Mutational analysis of a minibinder against a phycobilisome protein

Target phycobilisome protein: MNRDDLIRSAGGLAQPQADAAEEFQQKMDALAAELNRQMLQRPDLERLIGPDNQEMMQDNSRNFCRFMSSQFRAYEPVALVETALWVFRAYRAHGFQITYWPAYLDTFAEISRAQLSGKAFGQIYPFLEWLILQIPALVAISDQELAQPLPEDLPHE

Starting 71-residue minibinder: MKPLELFLKALEIIRETKNPENVEEATKEIKELIEEFEKSLGDSEEEKKKFKEVKLQIEYLLSEFEYLYKK

The site is mostly helical. Binder helix 3 runs across a nonpolar patch formed by target F64, F67, W86 and V87, with target D59 near one end and target R73 near the other. Binder helix 1 lies against target V78, A79, E82 and W86. All structures and outcomes here are computed predictions that have not been verified by measurement. Residues belong to the binder unless introduced as the target's.

1. K50M/Y60R alters helix 3, where K50 forms a salt bridge with target E76 and Y60 rests against target N63, F64, F67, T83 and V87. Predicted binding is greatly reduced, and no reliable bound arrangement emerges. Burying a charge in a largely nonpolar patch is a plausible cause, though the lost salt bridge may contribute.

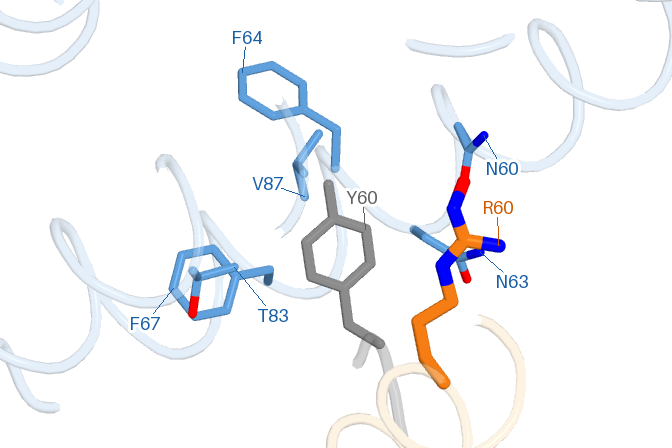
Y60R is shown near target F64, F67 and V87, with the old side chain gray, the new one orange and target residues blue. Here and below, any dashes link polar atoms that lie close in one sampled model; the text counts only contacts that most of the models share.

2. L56->W/L61->W enlarges two helix 3 leucines: L56 grazes target S70 and R73, and L61 sits against target T83 and W86. The pair is expected to hurt severely. The binder can no longer be placed with confidence, perhaps because at least one tryptophan lacks room.

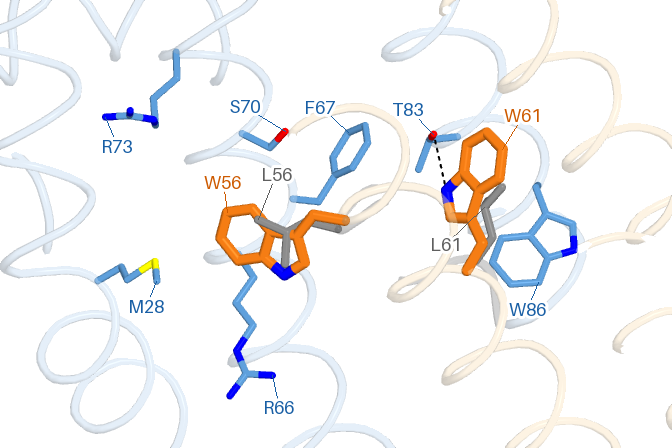
L56->W and L61->W appear with target S70, R73, T83 and W86.

3. L4->Q/Y69->F changes a helix 1 contact with target V78 and a loop residue that skims target L154 and P155. Predicted binding is essentially unchanged, and the start remains the running best. Q4 lies against target E76, while F69 makes no lasting contact, suggesting some tolerance at these peripheral positions.

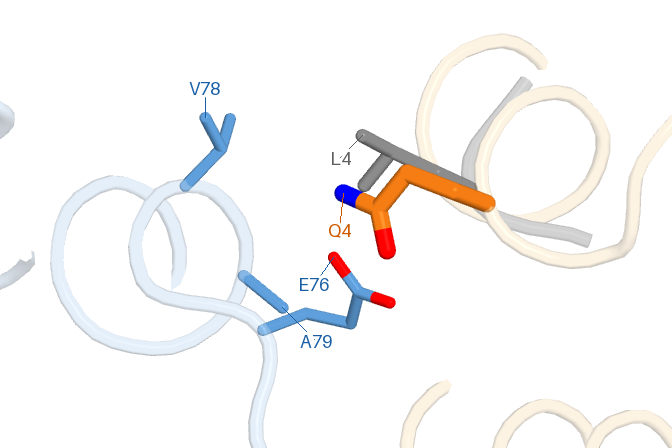
L4->Q is drawn beside target E76, V78 and A79.

4. E24->P/L68->F replaces a helix 2 residue with no stable target contact and a helix 3 leucine touching target A90. The variant is expected to enhance affinity and becomes the running best. F68 reaches target M56, A90, Y91 and H94, while P24 stays off the interface. Broader aromatic packing probably helps, although an effect of proline on the fold cannot be excluded.

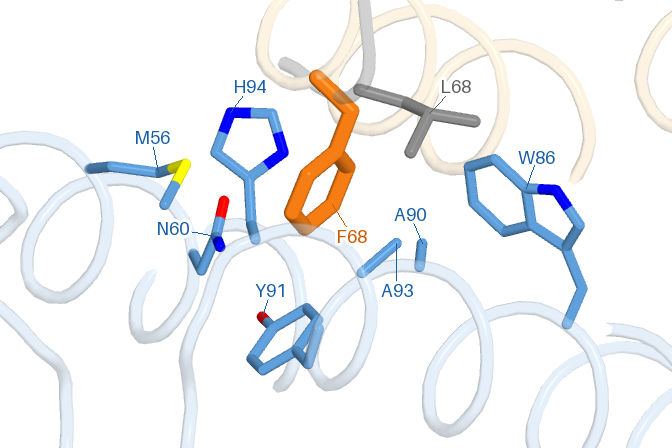
L68->F is shown among target M56, A90, Y91 and H94.

5. E53->Y/S63->Q modifies helix 3. E53 hydrogen-bonds to target S70, forms a salt bridge with target R73 and touches target A74; S63 only brushes target N63. The mutations are predicted to diminish binding sharply. Y53 contacts target R73 and A74 without the polar bonds, and Q63 scarcely engages, so the loss may go uncompensated.

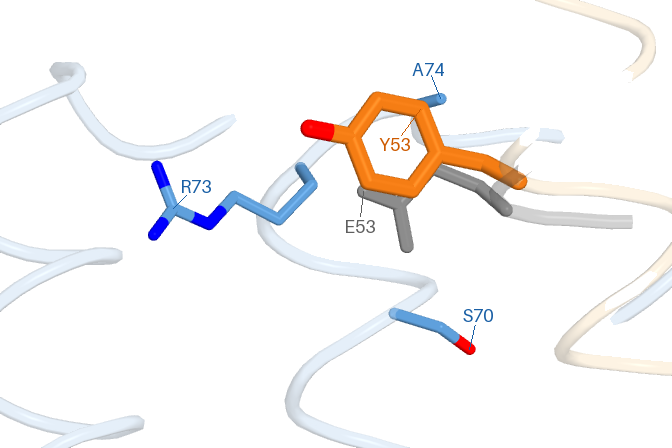
E53->Y appears beside target S70, R73 and A74.

6. R15->M/F68->V replaces a helix 1 arginine, paired with target E82 but near the like-charged target R3, and the ring spanning target M56, A90, Y91 and H94. This is expected to reduce affinity greatly. M15 makes only glancing contacts, and V68 keeps target A90 and H94 but misses the other two. Both the shorter reach and the missing salt bridge could matter.

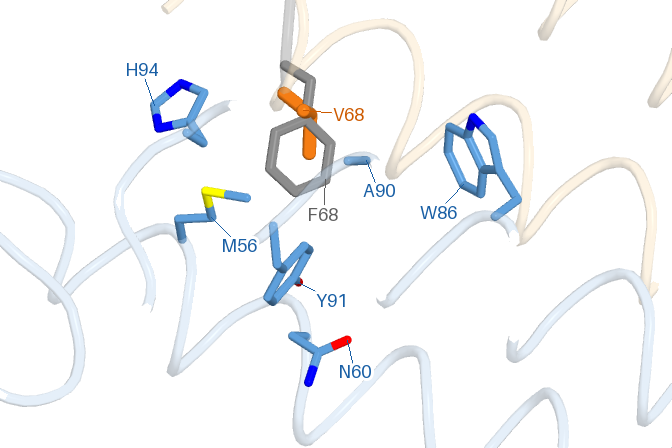
F68->V is drawn with target M56, A90, Y91 and H94.

7. E53->W/F68->Y exchanges the glutamate bonded to target S70 and R73 and adds a hydroxyl to the ring beside target M56 and Y91. Predicted binding is much reduced. W53 retains only packing, while Y68 shifts to target W86, A90 and A93, with a backbone hydrogen bond to target H94. The polar bonds lost at position 53 may be responsible, but neither mutation is isolated.

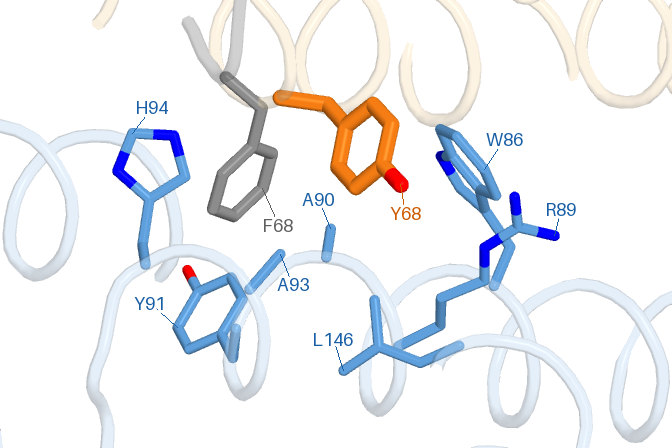
F68->Y is shown near target W86, A90, A93 and H94.

8. E53->H/F68->W again changes the partner of target R73 and the ring lying across target M56, A90 and Y91. The combination is expected to hurt badly. H53 packs without the salt bridge or hydrogen bonds, and W68 holds only target H94. L4 and L8 also leave target V78, suggesting that the disturbance spreads to helix 1.

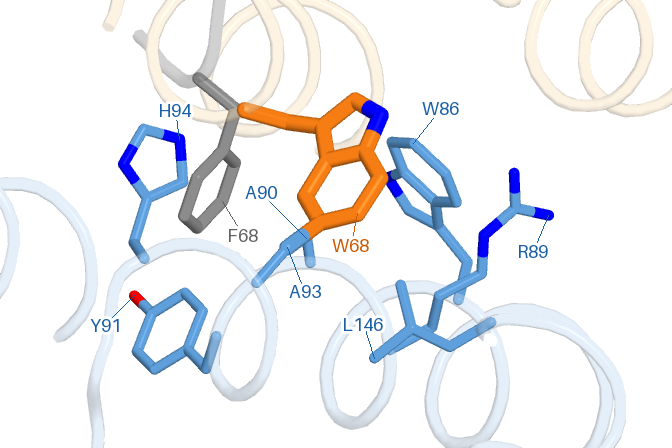
F68->W appears with target W86, A90, Y91 and H94.

9. L8->I/E53->Y alters a helix 1 leucine on target V78 and the glutamate held by target S70 and R73. A large loss of affinity is expected. I8 hardly reaches target V78, Y53 makes no polar bonds, and F68 slips off target M56 and Y91. Several separate losses appear to add up.

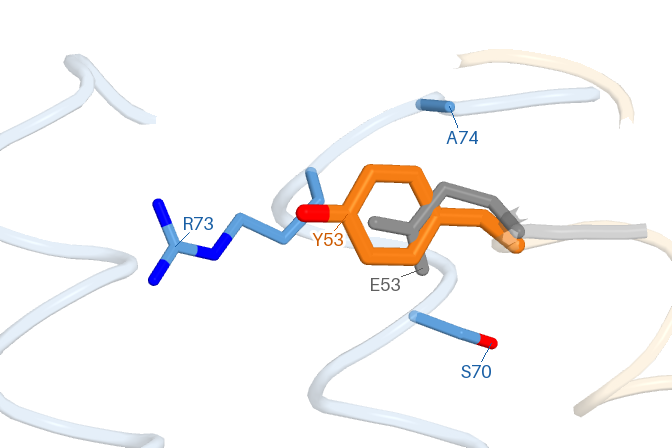
E53->Y is drawn against target S70, R73 and A74.

10. L61->A/F65->L shrinks two helix 3 residues covering target W86, with L61 also touching target T83. This is predicted to diminish binding strongly. L65 still meets target W86, but A61 offers it only a backbone hydrogen bond. Thinner nonpolar coverage of the tryptophan is the likely cost.

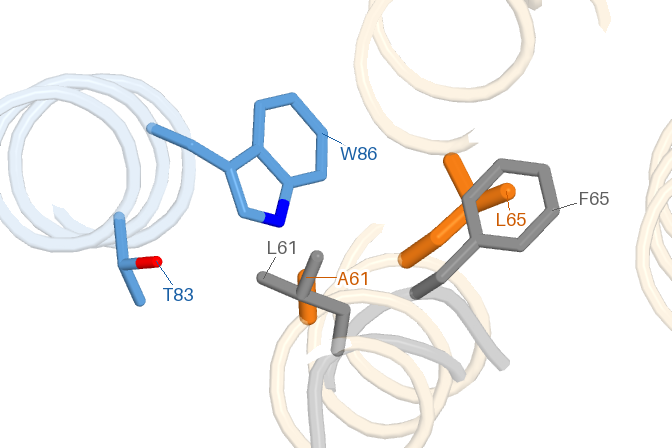
L61->A and F65->L are shown with target T83 and W86.

11. L56->P/Y67->Q changes a residue marginally touching target S70 and R73, and a helix 3 tyrosine that rests on target M56 and hydrogen-bonds to target D59. Predicted binding is drastically reduced, with no dependable model of the complex. Proline lacks the backbone hydrogen that a mid-helix position needs and may distort helix 3; losing the tyrosine could add to the damage.

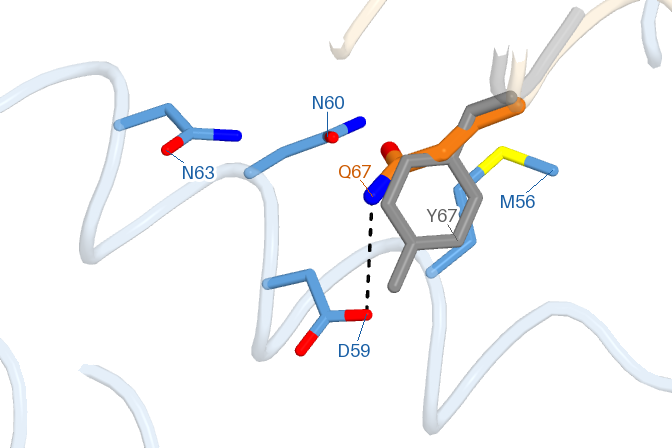
Y67->Q appears near target M56, D59, N60 and N63.

12. R15->L/F65->M replaces the arginine paired with target E82 and a ring on target W86. The variant is expected to reduce affinity substantially. Both new side chains touch target W86, but their aliphatic packing apparently cannot make up for the salt bridge, the aromatic contact, or both.

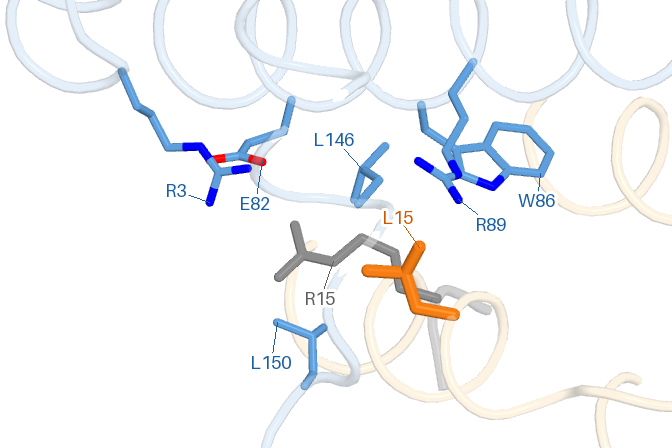
R15->L is drawn among target R3, E82, W86 and R89.

13. E53->D/Y67->K shortens the acid bonded to target S70 and R73 and replaces the tyrosine on target M56 and D59. Predicted binding falls steeply. D53 keeps the salt bridge but loses the hydrogen bonds, while K67 bonds to target D59 and N60 but leaves target M56. The new charge pair seemingly does not repay these losses, and E64 now sits near the like-charged target D59.

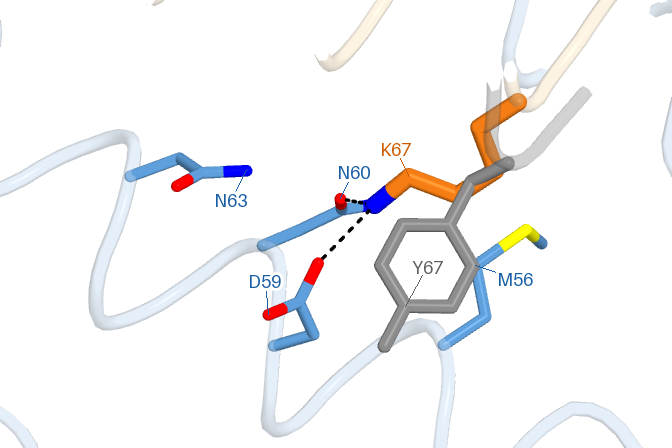
Y67->K is shown beside target M56, D59 and N60.

14. L8->E/E53->D puts a charge where leucine touches target V78 and again shortens the partner of target S70 and R73. This is expected to hurt. E8 barely reaches target V78, and D53 pairs with target R73 without hydrogen-bonding to target S70. Charge alone may be insufficient at position 53, though glutamate is also a poor match for a valine surface.

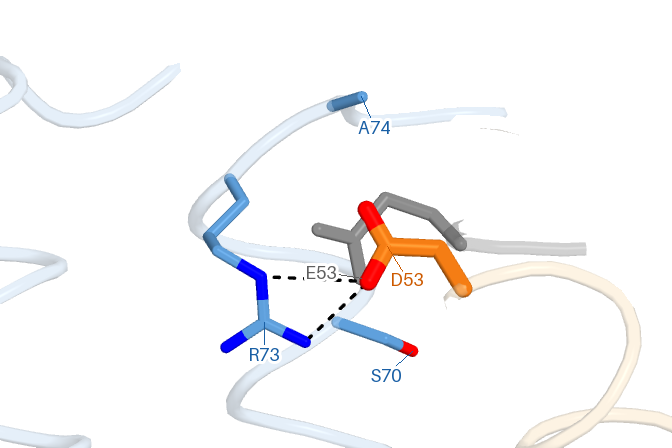
E53->D appears with target S70, R73 and A74.

15. L56->I/Q57->M changes neighbours in helix 3: L56 lightly touches target S70 and R73, while Q57 lies on target F67 and hydrogen-bonds to target S70 and Q71. The pair is predicted to boost binding and joins E24->P/L68->F in the running best. I56 settles against target R66 and S70, and M57 against target F67, S70 and Q71. Better nonpolar packing seems to outweigh the surrendered hydrogen bonds, even as F68 loses target M56.

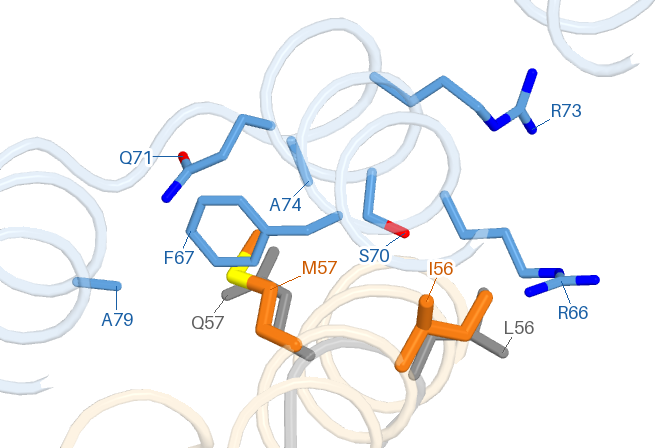
L56->I and Q57->M are drawn with target R66, F67, S70 and Q71.

16. E64->A/F68->Y alters the end of helix 3. E64 touches target N60 and W86 and hydrogen-bonds to target Y91, while F68 now only grazes target H94. Predicted binding is improved, and both mutations are carried forward. A64 touches target W86, and Y68 lies across target W86, R89, A90 and A93, hydrogen-bonding to that arginine. Alanine may avoid partly burying a charge and help the tyrosine settle. The contrast with variant 7 suggests that the accompanying mutations matter for F68->Y.

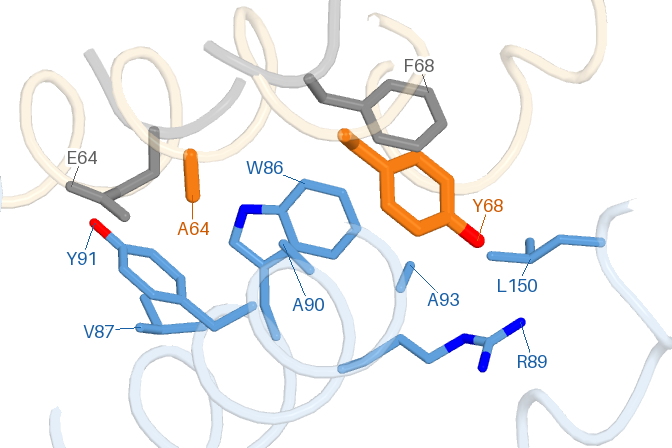
E64->A and F68->Y are shown among target W86, R89, A90 and A93.

17. R15->N/Y60->N replaces the arginine paired with target E82 and the tyrosine that hydrogen-bonds to target N60 and covers target N63, F64, F67, T83 and V87. The variant is expected to reduce affinity greatly. The binder shifts, its N15 hydrogen-bonding to target R89 and its N60 to target R66, while I56 loses its packing. A small polar side chain at position 60 probably leaves the central patch unfilled.

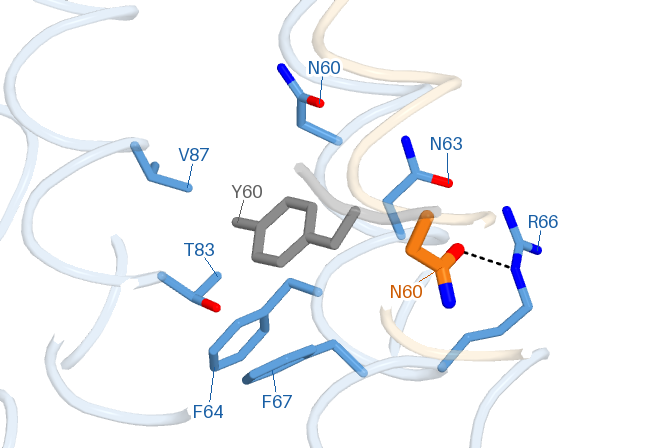
Y60->N appears near target F64, R66, F67 and V87.

18. R15->Y/E53->Y replaces the salt-bridge partners of target E82 and R73. Predicted binding is about the same, and the running best stands. Y15 hydrogen-bonds to target R3 and rests on target W86 and L146; Y53 lies against target S70, R73 and A74. Since earlier variants containing E53->Y fare poorly, Y15 may compensate by turning a repulsion into a hydrogen bond, or the revised helix 3 may depend less on E53.

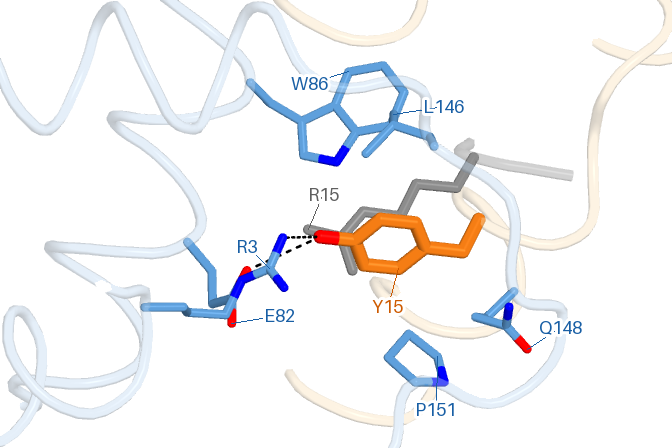
R15->Y is drawn with target R3, E82, W86 and L146.

The best design overall is variant 16, which carries E24->P/L56->I/Q57->M/E64->A/L68->Y relative to the start. Its predicted binding is greatly improved, and its interface is modelled with confidence.

Final sequence: MKPLELFLKALEIIRETKNPENVPEATKEIKELIEEFEKSLGDSEEEKKKFKEVKIMIEYLLSAFEYYYKK

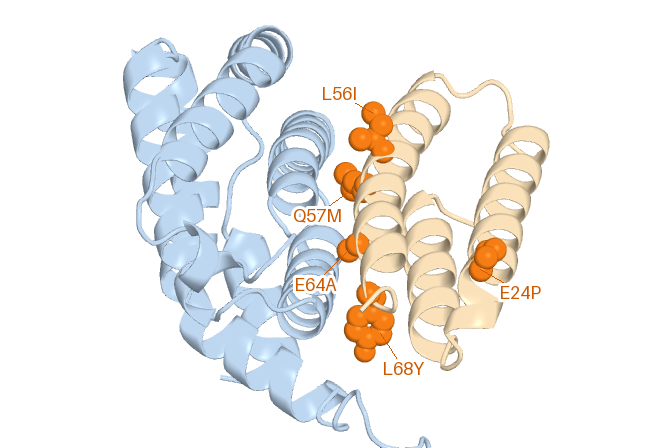
The final complex shows the target in pale blue and the binder in pale orange, with side chains that differ from the start as orange spheres.

For this target, the predictions favor a helix 3 with an aromatic and nonpolar core. Y60 covers the patch around target F64, F67 and V87, while L61 and F65, joined by L11 and I14 from helix 1, surround target W86. The preferred additions come as pairs: nonpolar I56 and M57 near target S70, and a small A64 with an aromatic Y68 near target W86 and A90. Around this core, the favored design keeps E53 bonded to target S70 and R73, Y67 on target M56 and D59, K50 paired with target E76, and R15 paired with target E82. Tyrosines at 15 and 53 together are a tolerated alternative.

The predictions disfavor variants with a charged or small polar residue at binder position 60, a much larger or smaller residue at 61, proline within helix 3, or no aromatic ring at 65 or 67. The same holds for valine or tryptophan at 68 and for most replacements of R15 or E53. Because every variant changes two positions, each single-position preference remains an inference.